User: The target is a DUF4440 domain-containing protein from Tessaracoccus.

Its sequence: MDKASGQDVVRLEKELLTSPTRANAARLELLFHPEFTEVGRSGRLWSRKQIIAGLLSEDEWPKVATEDWNVQELSHKVVMVTYQARQGLRVSRHVSIWIRGKAGLQLRYHHATIVPDVALSR

The starting 65-residue minibinder: MLSLREYIYKYFDEETMTEFAKFLGLKDAEEGRAAVDRMSDDELYDTFRAFKADYDAKYNKNDRF

A model of the two together, with the target as the first chain:
Amino acid sequence: MDKASGQDVVRLEKELLTSPTRANAARLELLFHPEFTEVGRSGRLWSRKQIIAGLLSEDEWPKVATEDWNVQELSHKVVMVTYQARQGLRVSRHVSIWIRGKAGLQLRYHHATIVPDVALSR
Amino acid sequence: MLSLREYIYKYFDEETMTEFAKFLGLKDAEEGRAAVDRMSDDELYDTFRAFKADYDAKYNKNDRF
Repeated sequence: MDKASGQDVVRLEKELLTSPTRANAARLELLFHPEFTEVGRSGRLWSRKQIIAGLLSEDEWPKVATEDWNVQELSHKVVMVTYQARQGLRVSRHVSIWIRGKAGLQLRYHHATIVPDVALSR
Repeated sequence: MLSLREYIYKYFDEETMTEFAKFLGLKDAEEGRAAVDRMSDDELYDTFRAFKADYDAKYNKNDRF
């Protein structure tokens, strides 16, 4: 059995953070699980329809730097990934749940939380 | 704890520095960096607080994945 699925999940998560994929309706429809939901950085709950529509209508998507990746296979069909993202001056922590199905991996759930600004001295 | 100048040089990418420059009425990131270099620590601190408030209000819309 191929044990590289954790690397596939990280690659797919990173792909979703790129402008080409975020602007590609067919790719989004393939990657998002039919029951996908998300809690955004503000704590707002978003449906699959709202997320896809939002991504396709984006004006600006700042480049994302990611770090502190962790991948856990919760079962042979369920993979959880966590990481920290930096986008301009905004830092957030993320968890995603990917489901392995017959047609490939699909994103089932995403949760983001804003990391508070660091303390600064003059 | 980082000084404000250290924070700016570490975390301001070209796009962020351009936004900072435009906040100051300047043209581009090069002018923004020059302005950071010219300001006293107190001036930079006050300017950054105003900029960050504006920045956060603008980019709180980036809520989704």

Where is the site?

Reply: It spans a largely hydrophobic target pocket around L16, L17 and L107, the neighbouring G40 to W46 stretch, the loop carrying L89, and the tail from D117 to R122. All structures and outcomes here are computed predictions, untested by experiment.

User: Each candidate builds on the running best. What does M1S/R64P do?

Reply: The modelled interface holds level, so the start remains the running best. Serine gives up methionine's contacts with the target's tail. Proline loses target G54 but keeps W46, I51 and the backbone hydrogen bond to R41, suggesting that arginine's charge is dispensable.

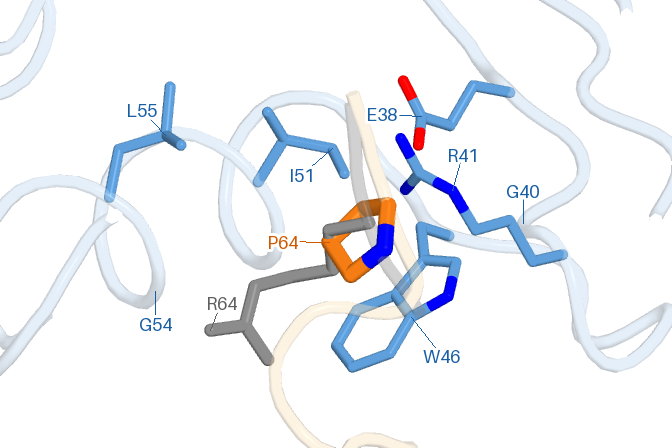
R64P near target R41, W46 and I51, with the old side chain gray, the new one orange and target residues blue. These views use one predicted model apiece and draw its polar contacts as dashes; the text counts only contacts that most of the models share.

User: And S3T/F65W?

Reply: There is no clear change, and neither edit is kept. Threonine rests against target R122, while tryptophan retains phenylalanine's pocket contacts and also reaches target F32, F36 and I51. Binder R64 gains a salt bridge to target E58, yet these additions bring no evident advantage.

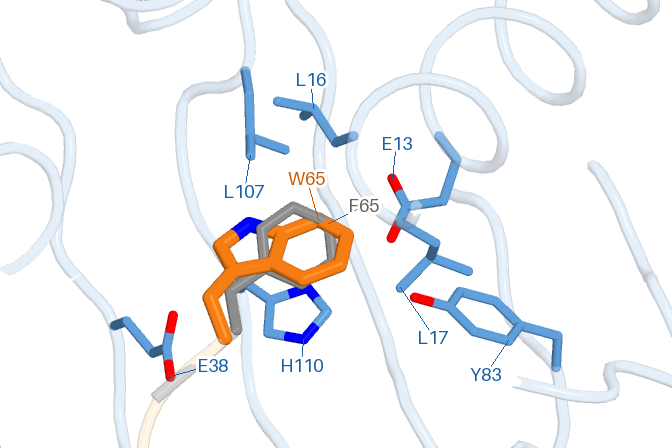
F65W among target L16, L17, L107 and H110.

User: What about F51L/Y59F?

Reply: The modelled interface deteriorates. Beforehand, binder F51 touches target L89 and binder Y59 has no steady partner; afterwards, the binder cannot be placed reliably. Either the lost ring at 51 or the lost hydroxyl at 59 could matter.

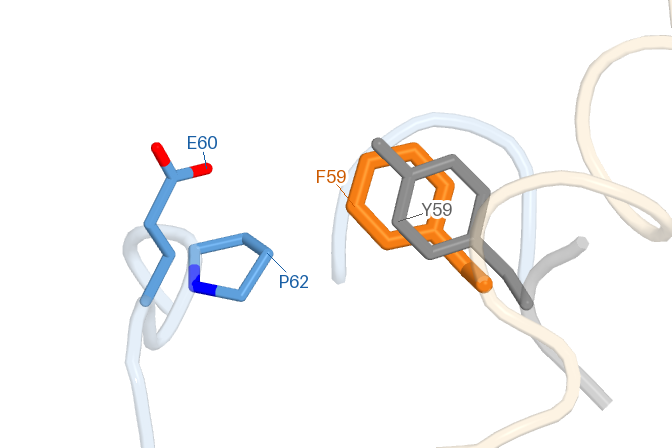
Y59F beside target E60 and P62.

User: How does S3E/D42E fare?

Reply: About the same, so it is dropped. Neither glutamate holds a target contact, and binder D42's salt bridge to target R122 disappears. New contacts from binder Y7 and Y45 to the target's tail may compensate.

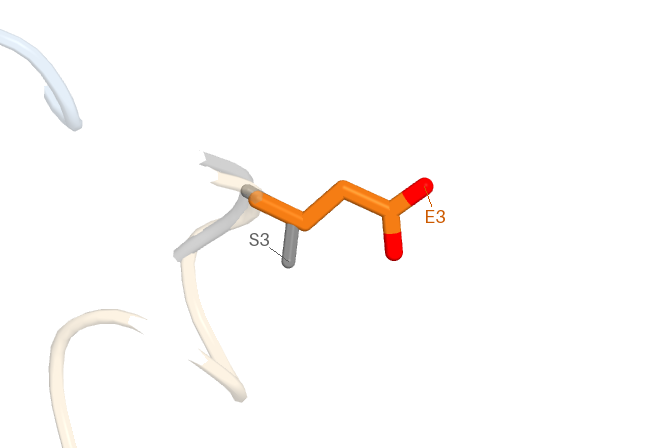
S3E with the old binder laid onto the new pose and no target residue close enough to draw.

User: What happens with Y45L/F65Y?

Reply: This pair worsens the modelled interface, leaving the binder's position uncertain. It removes the ring lying against target R122 and adds a hydroxyl to the ring in the pocket. Burying that polar group may be costly, but neither edit is tested alone.

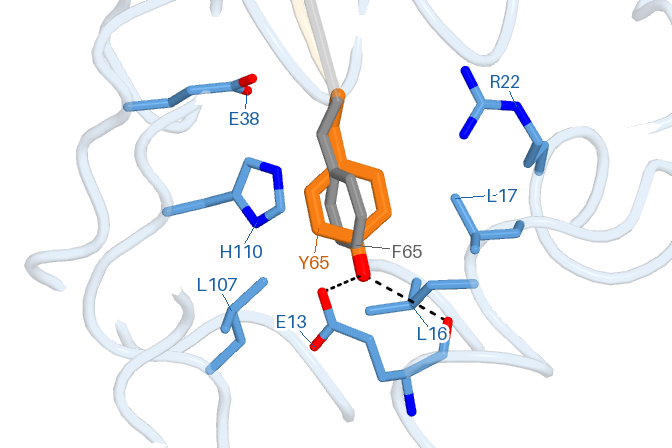
F65Y among target L16, L17, R22 and E38.

User: And L2F/F12Y?

Reply: The modelled interface deteriorates here too, with no dependable arrangement to inspect. Originally, binder L2 makes a backbone hydrogen bond to target S121, and binder F12 touches target L89. Added bulk or polarity might disturb either spot.

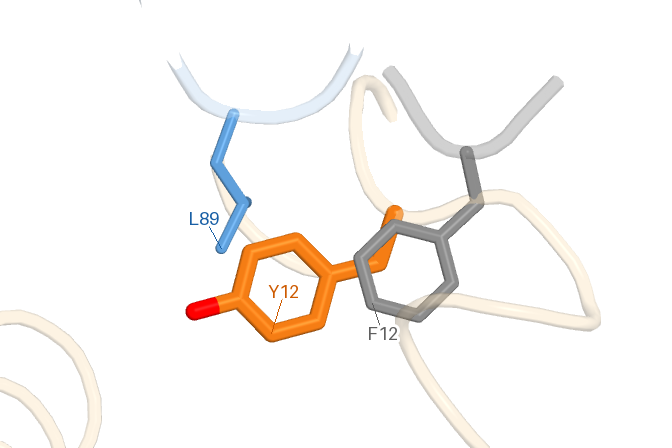
F12Y beside target L89.

User: What does M1F/F12L give?

Reply: Essentially a tie, so the start stays. Leucine still meets target L89, suggesting that this contact needs no aromatic ring. Binder position 1 loses its hold on the target's tail, while binder L4, Y7 and Y45 gain contacts there.

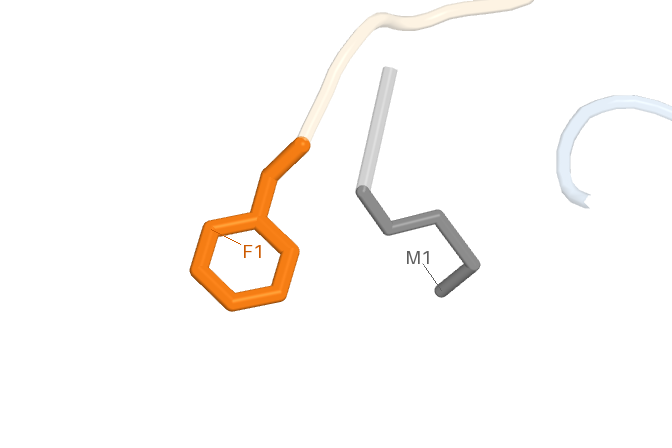
M1F with the old binder laid onto the new pose and no target residue within drawing range.

User: How about L2K/K52R?

Reply: The modelled interface is little changed, and the pair is set aside. Arginine preserves lysine's contact with target L89 and salt bridge to D117. Binder position 2 loses its backbone bond to target S121.

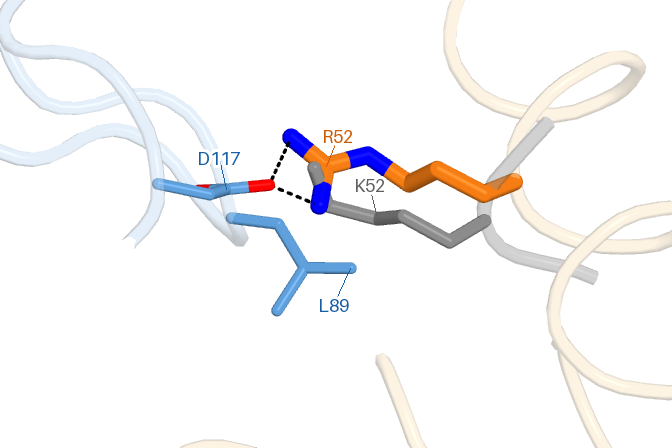
K52R beside target L89 and D117.

User: And K52F/N62Q?

Reply: The modelled interface gets worse, and no trustworthy placement emerges. Phenylalanine cannot form the salt bridge to target D117, a plausible cause, although the other edit might disturb binder N62's backbone bond to target R41.

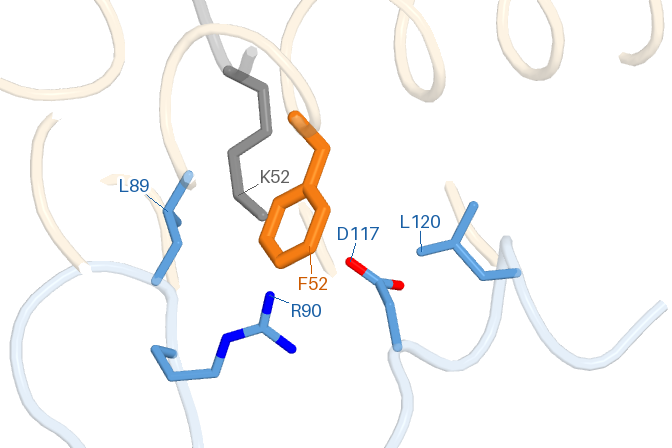
K52F near target L89, R90 and D117.

User: What comes of F12K/D63N?

Reply: A poorer modelled interface, with the docking unresolved. Lysine puts a charge where phenylalanine meets the target's hydrophobic L89. Asparagine removes the charge from binder D63, which hydrogen-bonds to target R41, S42 and W46. Either could be responsible.

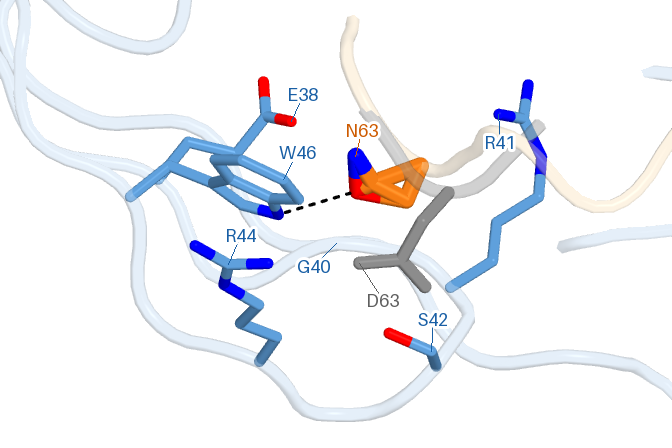
D63N among target R41, S42 and W46.

User: What about K52R/Y59M?

Reply: The modelled interface improves greatly, making this the running best. Arginine keeps target L89 and D117. Where tyrosine has no steady contact, flexible methionine settles against target P62, Q87 and R90, its backbone bonding to R90. Binder L2, Y7 and N62 gain hydrogen bonds too. Since K52R brings no gain alongside L2K, methionine looks the likelier contributor, though it is not isolated.

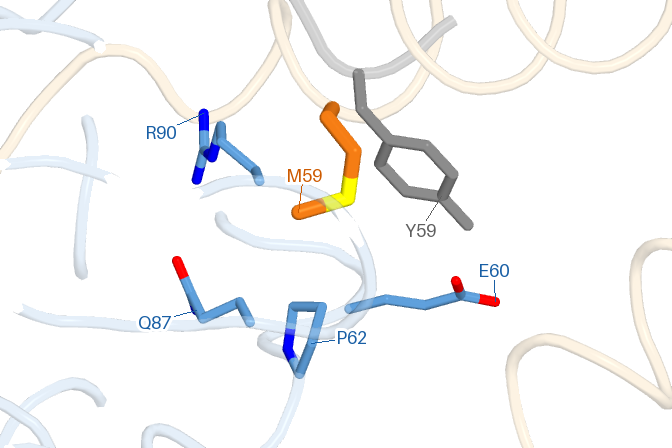
Y59M among target P62, Q87 and R90.

User: From there, what does R52F/D63L do?

Reply: The modelled interface deteriorates sharply, and the binder has no reliable position. These hydrophobic replacements can supply neither the salt bridge to target D117 nor side-chain hydrogen bonds to target S42 and W46, which probably explains the decline.

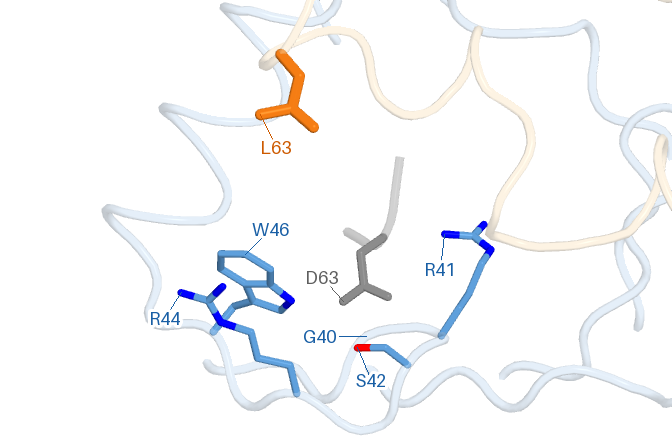
D63L laid onto the earlier design's pose, near target R41, S42 and W46.

User: And Y11M/R64I?

Reply: This candidate improves the modelled interface, and both edits carry forward. Methionine only grazes target R86, which tyrosine lies against. Isoleucine keeps target W46 and I51, trades Q50 and G54 for L55, and bonds through its backbone to R22 instead of R41. A branched hydrocarbon plausibly suits this greasy patch, although the edits' effects cannot be separated.

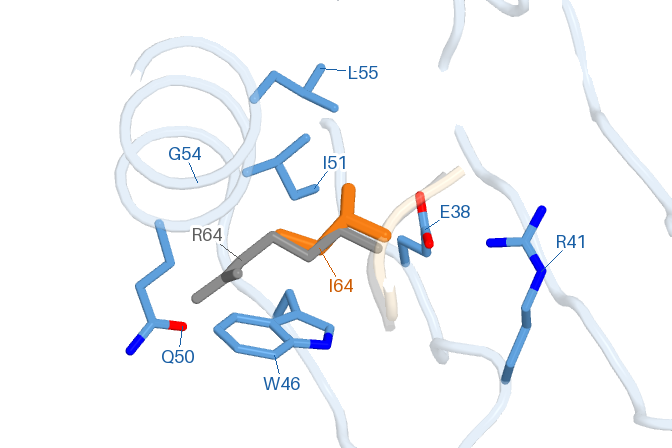
R64I near target W46, I51 and L55.

User: How does L2M/S3H fare?

Reply: The modelled interface improves, giving a new running best. Methionine loses target V118 but keeps the backbone bonds to A119 and S121. Histidine hydrogen-bonds to target S121, which serine only brushes. Binder Y45 and F48 add tail contacts, and binder D46 forms a salt bridge with target R122, so together the edits may seat the tail better.

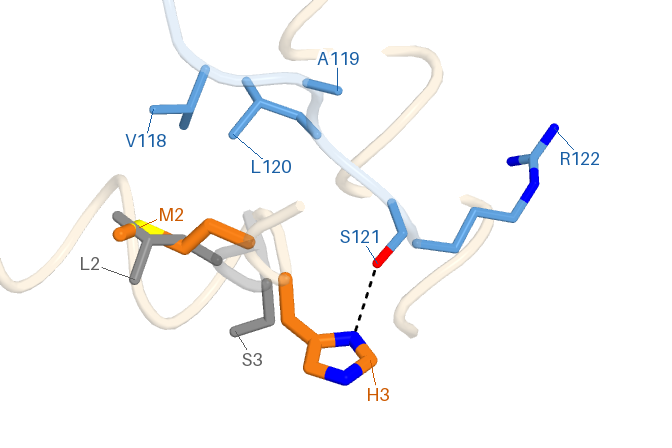
L2M/S3H alongside target V118 to R122.

User: What about M11Y/N62K?

Reply: It makes no appreciable difference and is not adopted. Tyrosine regains target R86, and lysine adds P62 to asparagine's target partners E60, W61 and R90. Binder I64 and F65 lose backbone bonds to target R22 and R41 respectively, perhaps offsetting the gains.

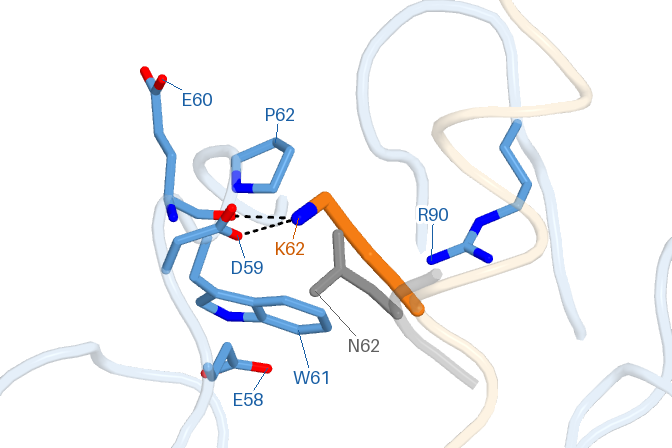
N62K near target E60, W61, P62 and R90.

User: And Y7V/R52G?

Reply: The modelled interface deteriorates badly, with no credible docking. Binder Y7 hydrogen-bonds to target D117 and binder R52 pairs with its charge, so the edits remove both partners. Glycine may also destabilise the binder's fourth helix.

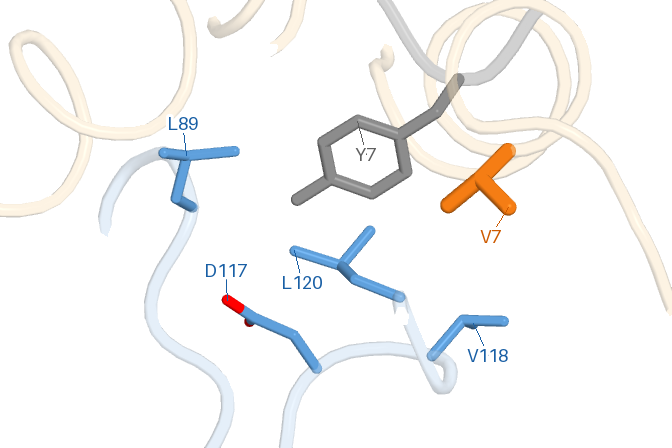
Y7V near target D117, V118 and L120.

User: What does F12W/D46S give?

Reply: A much worse modelled interface. Tryptophan still touches target L89, but serine loses the salt bridge to target R122, and binder M2 loses its backbone bonds to target A119 and S121. The tail appears to shift, whether from added bulk or lost charge.

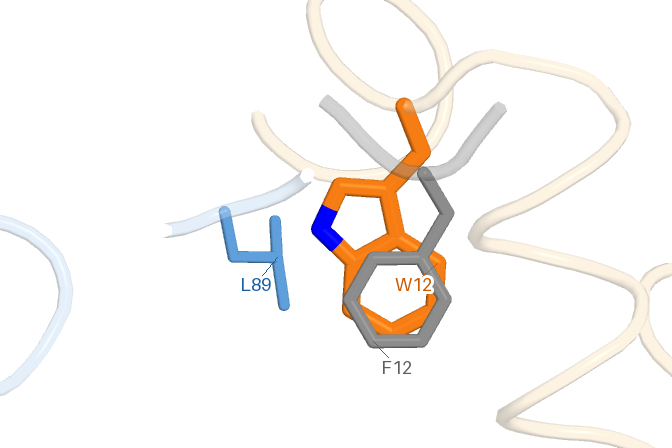
F12W beside target L89.

User: How about M11I/D42Q?

Reply: The modelled interface stays comparable, and the running best stands. Isoleucine, like methionine, hardly reaches the target. Glutamine replaces a salt bridge to target R122 with a hydrogen bond and packing. Binder D46's bridge also goes, suggesting that neither bridge is essential.

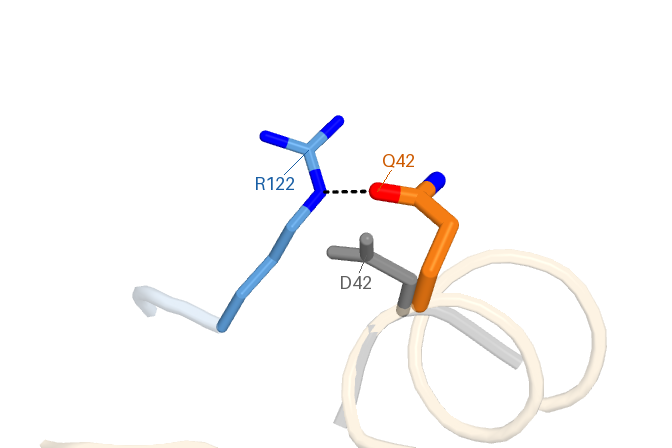
D42Q beside target R122.

User: Which design is best overall?

Reply: The one carrying L2M/S3H/Y11M/K52R/Y59M/R64I, whose interface is confidently predicted and far better than the starting model's.

Its sequence: MMHLREYIYKMFDEETMTEFAKFLGLKDAEEGRAAVDRMSDDELYDTFRAFRADYDAKMNKNDIF

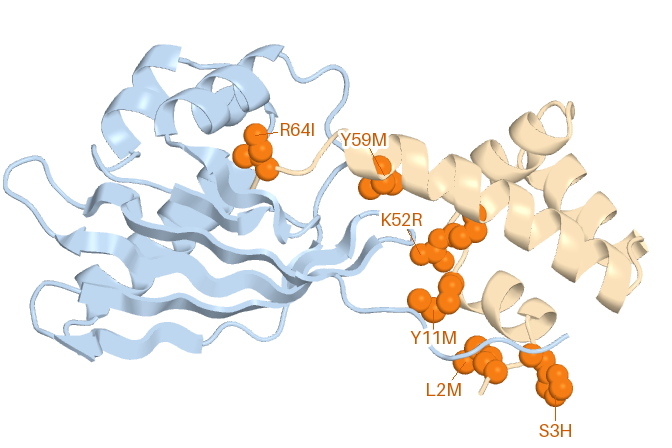
The final complex, with the target pale blue, the binder pale orange and side chains that differ from the start as orange spheres.

User: What does this target want from a binder?

Reply: The predictions favor a binder ending in a polar anchor and hydrophobic side chains: D63 hydrogen-bonding around target S42, I64 against target W46, I51 and L55, and phenylalanine or tryptophan at 65 in the pocket. They also favor binder M59 against target P62, Q87 and R90, and phenylalanine or leucine at binder position 12, joining binder Y55 around target L89.

Along the target's tail, the favored design pairs D117 with binder Y7 and a positive charge at binder position 52. Binder M2 and L4 hold the tail backbone to backbone, binder H3 adds a hydrogen bond, and acidic or polar side chains meet target R122.

Because the edits come in pairs, the warnings are tentative. The predictions disfavor candidates that remove the charge at binder position 52 or 63, replace the ring at 7, 45 or 51 with a smaller aliphatic group, put tyrosine at 65, or put tyrosine, lysine or tryptophan at 12.